Researcher: The target is a TNase-like domain-containing protein from Acidimicrobiia: MTAPTAGPVEANAVVDFVVDGDTIDVIVDGREERVRLTGIDTPELARRDTGATAECFGEEATAFTTSLLPIGTPVRLERDVEGRDDYGRLLAYVYRADDGIFVNYEIVRQGYALPLTIPPNVTFSELMVDAARAAEADDAGLWSACAG

The starting antibody Fv, numbered sequentially along each chain, is: VH: EVQLQESGPSLVKPSQTLSLTCSVTGDSVSSQRWSWIRKFPGNKLEYMGYINLLGDTDYHPSLKSRISITRDTSKNQYYLQLNSVTTEDTATYYCASRKGEVWGAGTTVTVSS VL: DIVLTQSPATLSVTPGDSVSLSCRASQSIDYYIHWYQQKSHESPRLLIKYASTLQSGIPSRFSGSGSGTDFTLSINSVETEDFGMYFCQQDLDDLYTFGGGTKLEIK

Predicted starting complex, target first:
């Protein structure tokens, strides 16, 4: 598992659908897999079942992730220590194959997610915290749109 | 706007192969996952399987030995083949888009001597 | 395999009543559940995805709730157009299993 680098990387999956800002479906090795983007937490969409309003910026986060990862986009999935959660979703860092963009980082850096570190998957915890601080300093995304 | 339309026989004899076609308009058959789903006379729905944007398939375990889903990108269609049918395969067959946002009208197939 | 059990099998109501339809999963599926309506002679229609997200064009009298194993579709003030079958479907594994359905009928 490596830190993001500039330039293309070898793809091992293809984007099939964006479920929400931090969850996507991919095709890997001829199988559909649900991926939870490791290290980040995007705002939740509205939940009418509790009467709670949407977390601020949830629809925007989903739209942003969709803009980064259109259906058919080749990606590289890299795991940390634990590769799956209790629901069987892949836990992965996601890189766009054609340009090497670290999608997890970019979502935080542009203000569409907060860091979320769940041990033992801690490899990029400091990177995500730094990305969030930079996004906050720039008033990016949720940092300007949401009261706070 | 995506539209789906099933076509094929309404009557198939036991032990024969059921072959159905789904015609896709408004989107490419290779642009997403497309599914076959059937509804039995008792209003029970069964997800039969899919073909994804890369052409990979996966099938309900009870059907794996006799089902095939294929596509033809030049005709913008995808197909269901179900071999060795019995009366238990009598159902209304639907094609559907990813996660069920768009369904075809359905085609009722009776398996009978 | 994940089994979805819907109850009641049939629910008879008068227009204007508010109702709740239950779907129970045999194991936790988080919020990966969808709700469909199917009226007589029509194809299924997606109402709710991911437990609570109301689909575009669906009346606001419909709502979904729950997480884990217990899920509910609620209809506030049933209208005559709402009678028909309601199905839940899980989207956690590649079986995409449907529940057995609840028939909503006029009393």
């Amino acid at each position: 598992m490596t830190a993001p680098t500039a330039g293309p990387v070898e793809a091992n999956a293809v984007v099939d659908f964006v479920v929400d800002g931090d969850t996507i479906d991919v095709i890997v090795d001829g199988r559909e897999e649900r991926v939870r983007l490791t290290g980040i937490d995007t705002p939740e969409l509205a939940r009418r079942d509790t009467g709670a309003t949407a977390e601020c910026f949830g629809e925007e986060a989903t739209a942003f992730t969709t803009s980064l990862l259109p259906i058919g986009t080749p990606v590289r999935l890299e795991r940390d220590v634990e590769g799956r959660d209790d629901y069987g979703r892949l836990l992965a860092y996601v890189y766009r194959a054609d340009d090497g963009i670290f999608v997890n980082y970019e979502i935080v850096r542009q203000g569409y997610a907060l860091p979320l570190t769940i041990p033992p998957n801690v490899t990029f915890s400091e990177l995500m915290v730094d990305a969030a601080r930079a996004a906050e300093a720039d008033d990016a995304g949720l940092w300007s749109a949401c009261a706070g | 706007e995506v539209q789906l339309q099933e076509s094929g026989p309404s009557l198939v004899k036991p032990s024969q192969t059921l072959s159905l076609t789904c015609s896709v308009t408004g989107d490419s058959v290779s642009s997403q996952r497309w599914s076959w789903i059937r509804k039995f006379p008792g209003n029970k729905l069964e997800y039969m399987g899919y073909i994804n944007l890369l052409g990979d398939t996966d099938y309900h375990p009870s059907l794996k030995s006799r089902i095939s889903i294929t596509r033809d990108t030049s005709k913008n269609q995808y197909y269901l083949q179900l071999n060795s049918v019995t009366t238990e395969d009598t159902a209304t067959y639907y094609c559907a888009s990813r996660k069920g946002e768009v369904w075809g009208a359905g085609t009722t197939v009776t398996v009978s001597s | 395999d994940i089994v979805l059990t819907q109850s009641p099998a049939t629910l008879s109501v008068t227009p204007g009543d508010s109702v709740s339809l239950s779907c129970r999963a045999s194991q936790s599926i988080d919020y990966y559940i969808h709700w469909y309506q199917q009226k007589s002679h029509e194809s299924p229609r997606l109402l709710i995805k991911y437990a609570s997200t109301l689909q575009s064009g669906i009346p606001s009298r419909f709502s979904g709730s729950g997480s884990g194993t217990d899920f509910t579709l609620s209809i506030n003030s049933v209208e005559t157009e709402d009678f028909g079958m309601y199905f839940c479907q899980q989207d956690l594994d590649d079986l995409y299993t449907f529940g057995g359905g609840t028939k909503l009928e006029i009393k």

Modeller: All structures and binding outcomes here are computed predictions, not measurements.

Researcher: Heavy-chain Y50 grazes target E32, and light-chain Y50 rests on target V19. What happens with heavy-chain Y50→L plus light-chain Y50→S?

Modeller: The mutant is predicted to bind far worse, with no reliable placement on the target. Either ring may supply surface that a smaller side chain cannot replace.

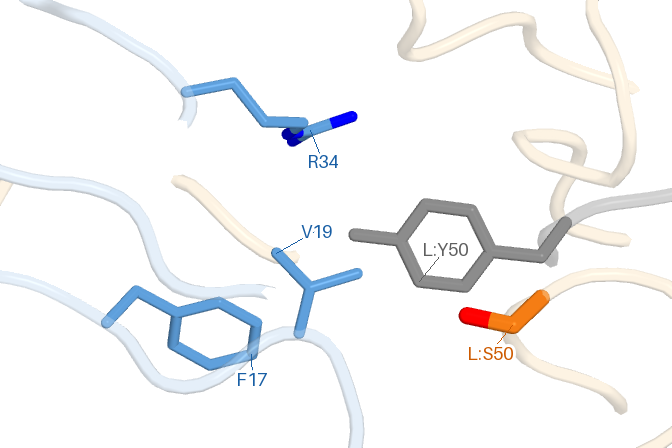
Light-chain Y50→S near target F17, V19 and R34, with the old side chain gray, the new orange and target residues blue. Dashes in these pictures mark polar contacts in a single prediction; a bond that most other predictions lack is treated as absent in the text.

Researcher: What about light-chain S52→N, where serine skims target A46, R47, R48 and D49?

Modeller: Predicted binding is essentially unchanged. Asparagine brushes only A46 and R47, suggesting a peripheral position. The starting design remains the current lead.

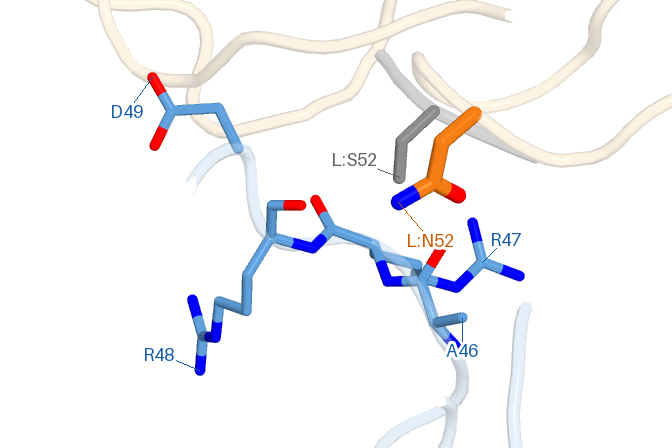
Light-chain S52→N beside target A46 through D49.

Researcher: Heavy-chain L54 lies against target V14 and I27, and heavy-chain D56 against target G30. How do L54→D and D56→E fare together?

Modeller: Predicted affinity decreases sharply, and no convincing complex emerges. Placing a charge against hydrophobic residues is a likely cost, though the mutations are not separated.

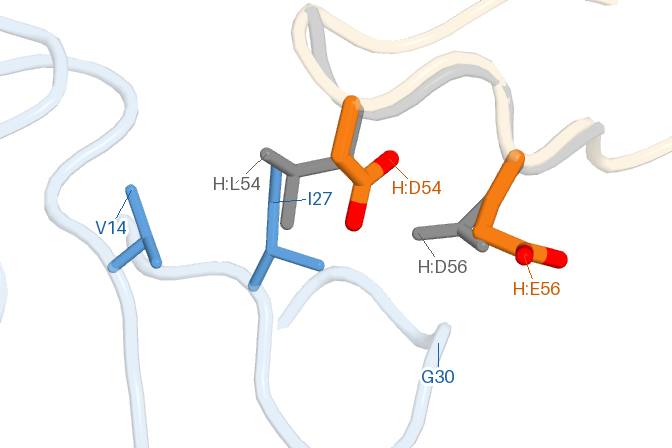
Heavy-chain L54→D and D56→E, overlaid on the earlier pose, near target V14, I27 and G30.

Researcher: And light-chain S28→Y, where serine just reaches target Y87?

Modeller: It is predicted to weaken binding. Tyrosine settles against Y87, but heavy-chain L53 loses contact with target D16, so the added bulk may shift the fit elsewhere.

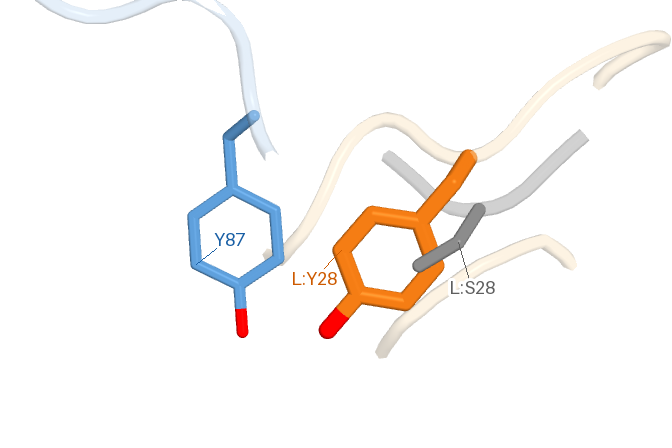
Light-chain S28→Y beside target Y87.

Researcher: Heavy-chain L53 contacts target D16 and I27, while light-chain Y31 hydrogen-bonds to target D20. What do L53→I and Y31→R do?

Modeller: Together they are expected to enhance affinity, and this mutant becomes the current lead. Isoleucine sits against target I27 and I71, and arginine forms a salt bridge with D20, although heavy-chain R33 loses its bridge to target E32. A better hydrophobic match, the new charge pair, or both could be responsible.

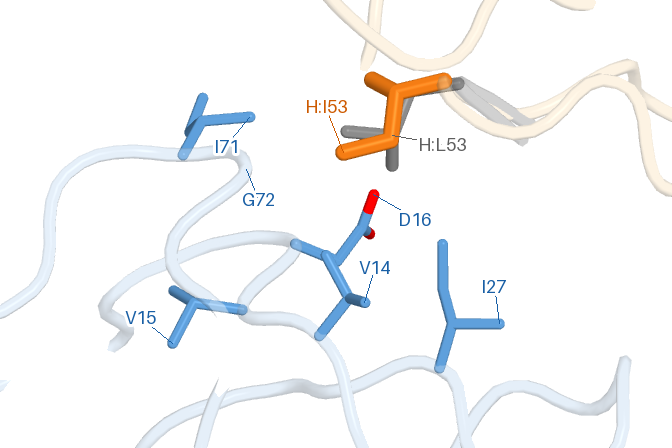
Heavy-chain L53→I among target V14, D16, I27 and I71.

Researcher: Light-chain Y32 lies against target R34 and R89 and hydrogen-bonds to R89. What follows from Y32→Q?

Modeller: Predicted binding is greatly reduced. Glutamine hydrogen-bonds to R34, but the packing and the bond to R89 disappear, as does the bridge from light-chain R31 to target D20. The ring probably offers the arginines a broad face that glutamine lacks.

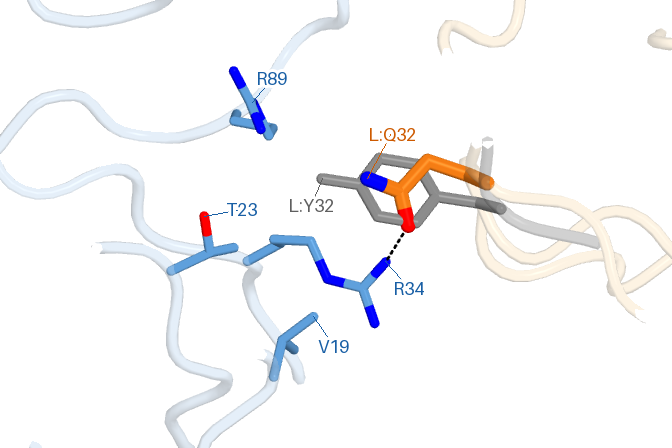
Light-chain Y32→Q near target R34 and R89.

Researcher: In the current lead, heavy-chain R33 grazes target D16 and E32, and heavy-chain Y50 presses against E32. What about R33→P with Y50→I?

Modeller: This pair is predicted to bind worse. Proline only brushes D16, isoleucine makes no lasting contact, and heavy-chain R98 comes off target F17. Losing the ring or constraining the backbone could each contribute.

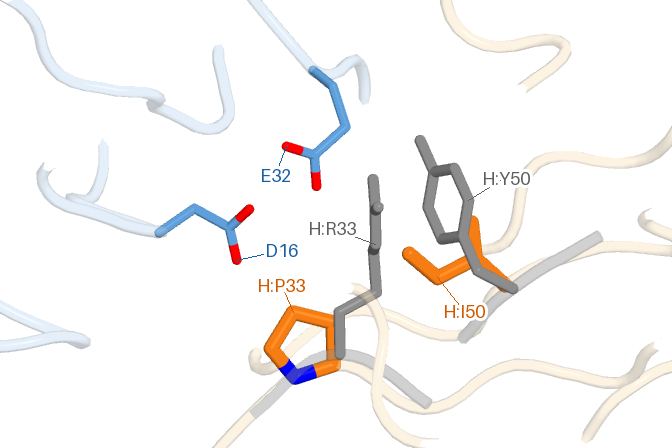
Heavy-chain R33→P and Y50→I near target D16 and E32.

Researcher: Heavy-chain I53 meets target I27 and I71, and heavy-chain D56 meets target G30. How does I53→L with D56→L compare?

Modeller: It is expected to reduce affinity. L53 again contacts target D16 and I27, giving up I71, while L56 stays against G30. That fits a preference for isoleucine at 53, but removing the aspartate could also matter.

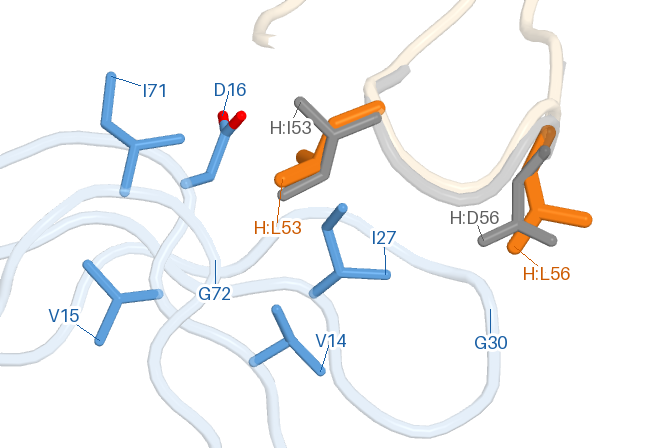
Heavy-chain I53→L and D56→L near target D16, I27, G30 and I71.

Researcher: What does heavy-chain Y50→F do alone, given that the tyrosine leans on target E32?

Modeller: Predicted affinity stays about level, so the current lead keeps tyrosine. Phenylalanine touches E32 only lightly, while heavy-chain R33 regains its salt bridge there. The hydroxyl appears dispensable when the ring remains.

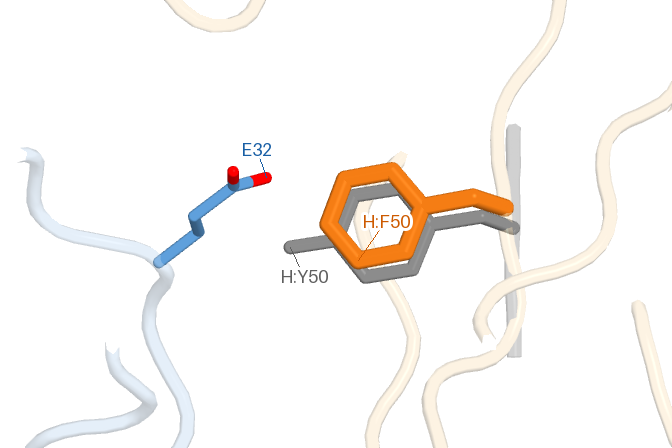
Heavy-chain Y50→F beside target E32.

Researcher: And heavy-chain Y50→S with I53→E, changing the residues against target E32 and against target I27 and I71, respectively?

Modeller: They are predicted to weaken binding severely, leaving no dependable pose. Serine removes the ring, and glutamate brings charge to a hydrophobic patch near acidic target D16. Either could be costly.

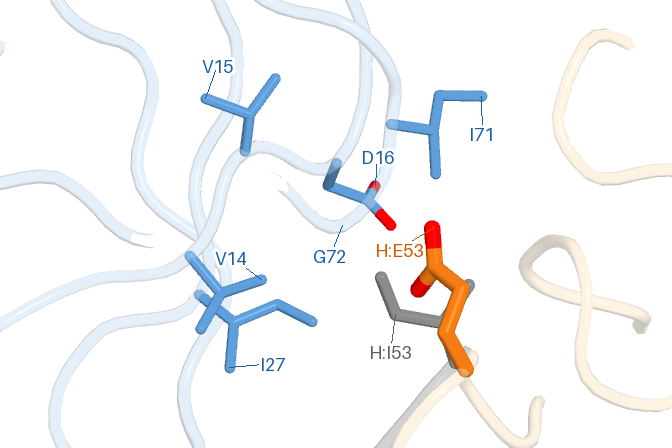
Heavy-chain I53→E, overlaid on the earlier pose, near target D16, I27 and I71.

Researcher: Light-chain S28 has only a glancing contact with target Y87. What about S28→G?

Modeller: Predicted binding is about the same, and the mutation is not kept. Glycine still skims Y87. Heavy-chain R98 loses its bridge to target E32, with no evident penalty.

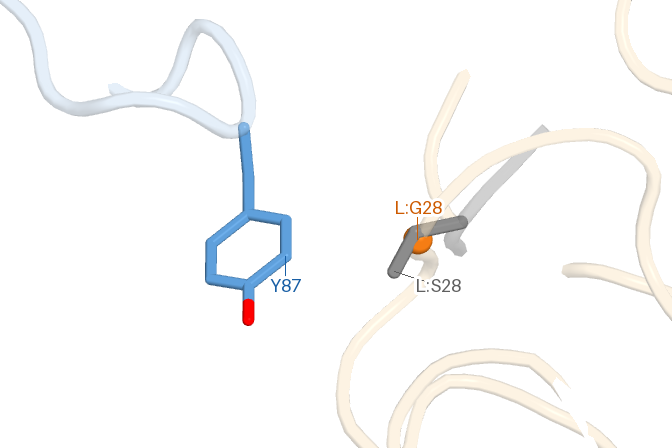
Light-chain S28→G beside target Y87.

Researcher: Heavy-chain S31 brushes target I71, and light-chain Y32 engages target R34 and R89. How do S31→D and Y32→T fare?

Modeller: Predicted affinity decreases steeply, and the antibody has no well-defined placement. Given the glutamine result, losing the tyrosine is the likelier cause, though aspartate may contribute.

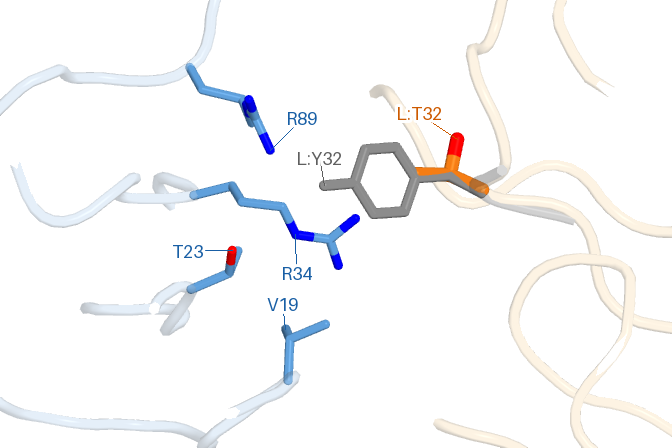
Light-chain Y32→T, overlaid on the earlier pose, near target R34 and R89.

Researcher: Light-chain D91 holds target R34 through a salt bridge and a backbone hydrogen bond. What happens with D91→Y?

Modeller: The mutant is predicted to bind worse. Tyrosine keeps the backbone bond and lies against R34, but cannot pair with its charge. Light-chain D94 gains contact with target E32, while light-chain R31 loses its bridge to target D20 and light-chain Y50 leaves target V19. Packing seems a poor substitute for the charge pair.

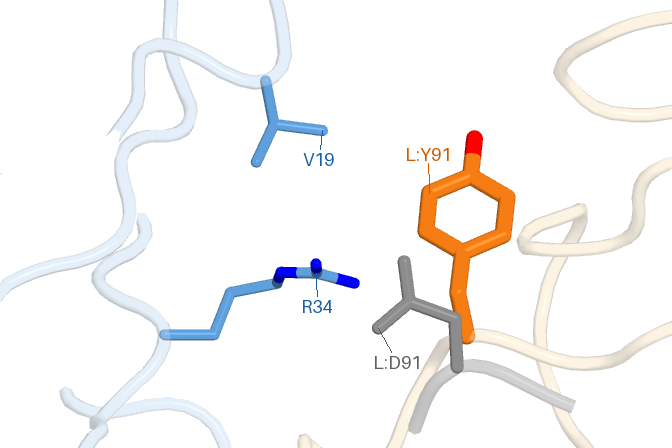
Light-chain D91→Y near target V19 and R34.

Researcher: What about heavy-chain S31→A, where serine lightly touches target I71?

Modeller: Predicted binding is effectively unchanged, and the current lead stands. Alanine makes no consistent contact, so that touch probably contributes little.

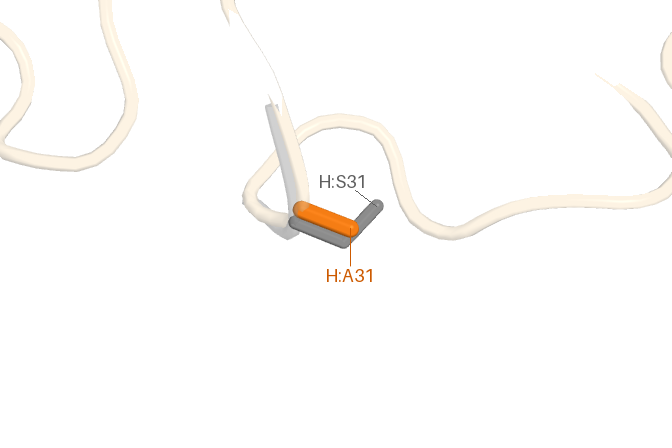
Heavy-chain S31→A, with no target residue close enough to show.

Researcher: Light-chain D94 has no stable contact with the target. What does D94→S do?

Modeller: Predicted affinity increases, making this mutant the current lead. Serine nestles against target E32. Removing a negative charge plausibly relieves repulsion and lets the loop approach that glutamate.

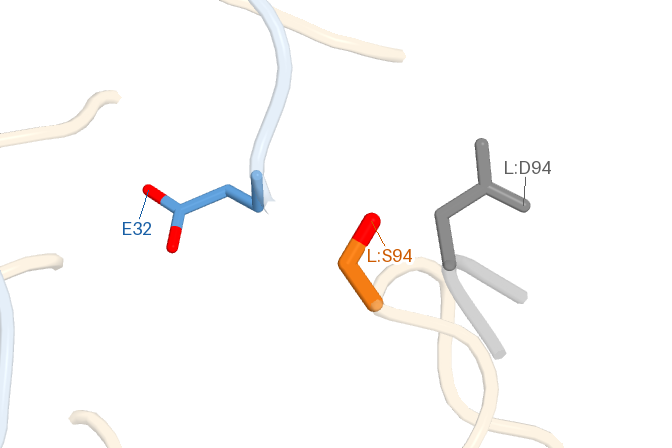
Light-chain D94→S beside target E32.

Researcher: Light-chain D93 also lacks a stable target contact. What does D93→E do?

Modeller: Predicted affinity hardly moves, so aspartate stays. Glutamate keeps the charge and likewise finds no partner, which probably explains the result.

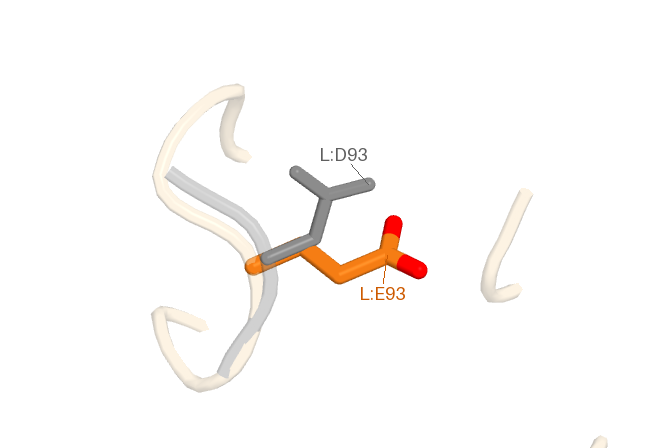
Light-chain D93→E, with no target residue close enough to show.

Researcher: Which design comes out best overall?

Modeller: The one carrying heavy-chain L53→I with light-chain Y31→R and D94→S. It is predicted to bind far better than the starting design, with a confidently modelled interface: VH: EVQLQESGPSLVKPSQTLSLTCSVTGDSVSSQRWSWIRKFPGNKLEYMGYINILGDTDYHPSLKSRISITRDTSKNQYYLQLNSVTTEDTATYYCASRKGEVWGAGTTVTVSS VL: DIVLTQSPATLSVTPGDSVSLSCRASQSIDRYIHWYQQKSHESPRLLIKYASTLQSGIPSRFSGSGSGTDFTLSINSVETEDFGMYFCQQDLDSLYTFGGGTKLEIK

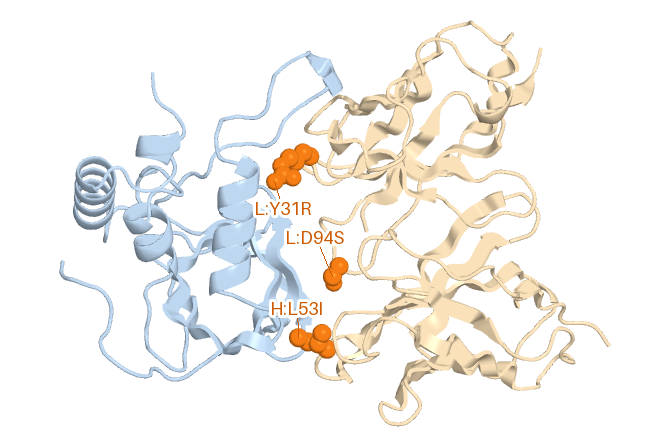
The final complex, with the target pale blue, the binder pale orange and side chains that differ from the start as orange spheres.

Researcher: What does this target want from a binder?

Modeller: The predictions favor complementary charges around hydrophobic contacts. Heavy-chain R98 pairs with target D16, D25 and E32, light-chain R31 with target D20, and light-chain D91 with target R34. Beside target E32, small, neutral serine is favored over aspartate at light-chain 94.

Aliphatic side chains at heavy-chain 53 and 54 suit the patch of target V14, I27 and I71, while heavy-chain R98 and K99 cover target F17. Tyrosine is strongly favored at light-chain 32, against target R34 and R89. Rings also seem preferred at heavy-chain 50, against target E32, and light-chain 50, against target V19, although those rings are only removed in paired mutations.

The predictions argue against acids facing the hydrophobic patch, replacing those rings with smaller side chains, giving up the charge at light-chain 91, and adding bulk at light-chain 28. Modest changes at the rim make little predicted difference.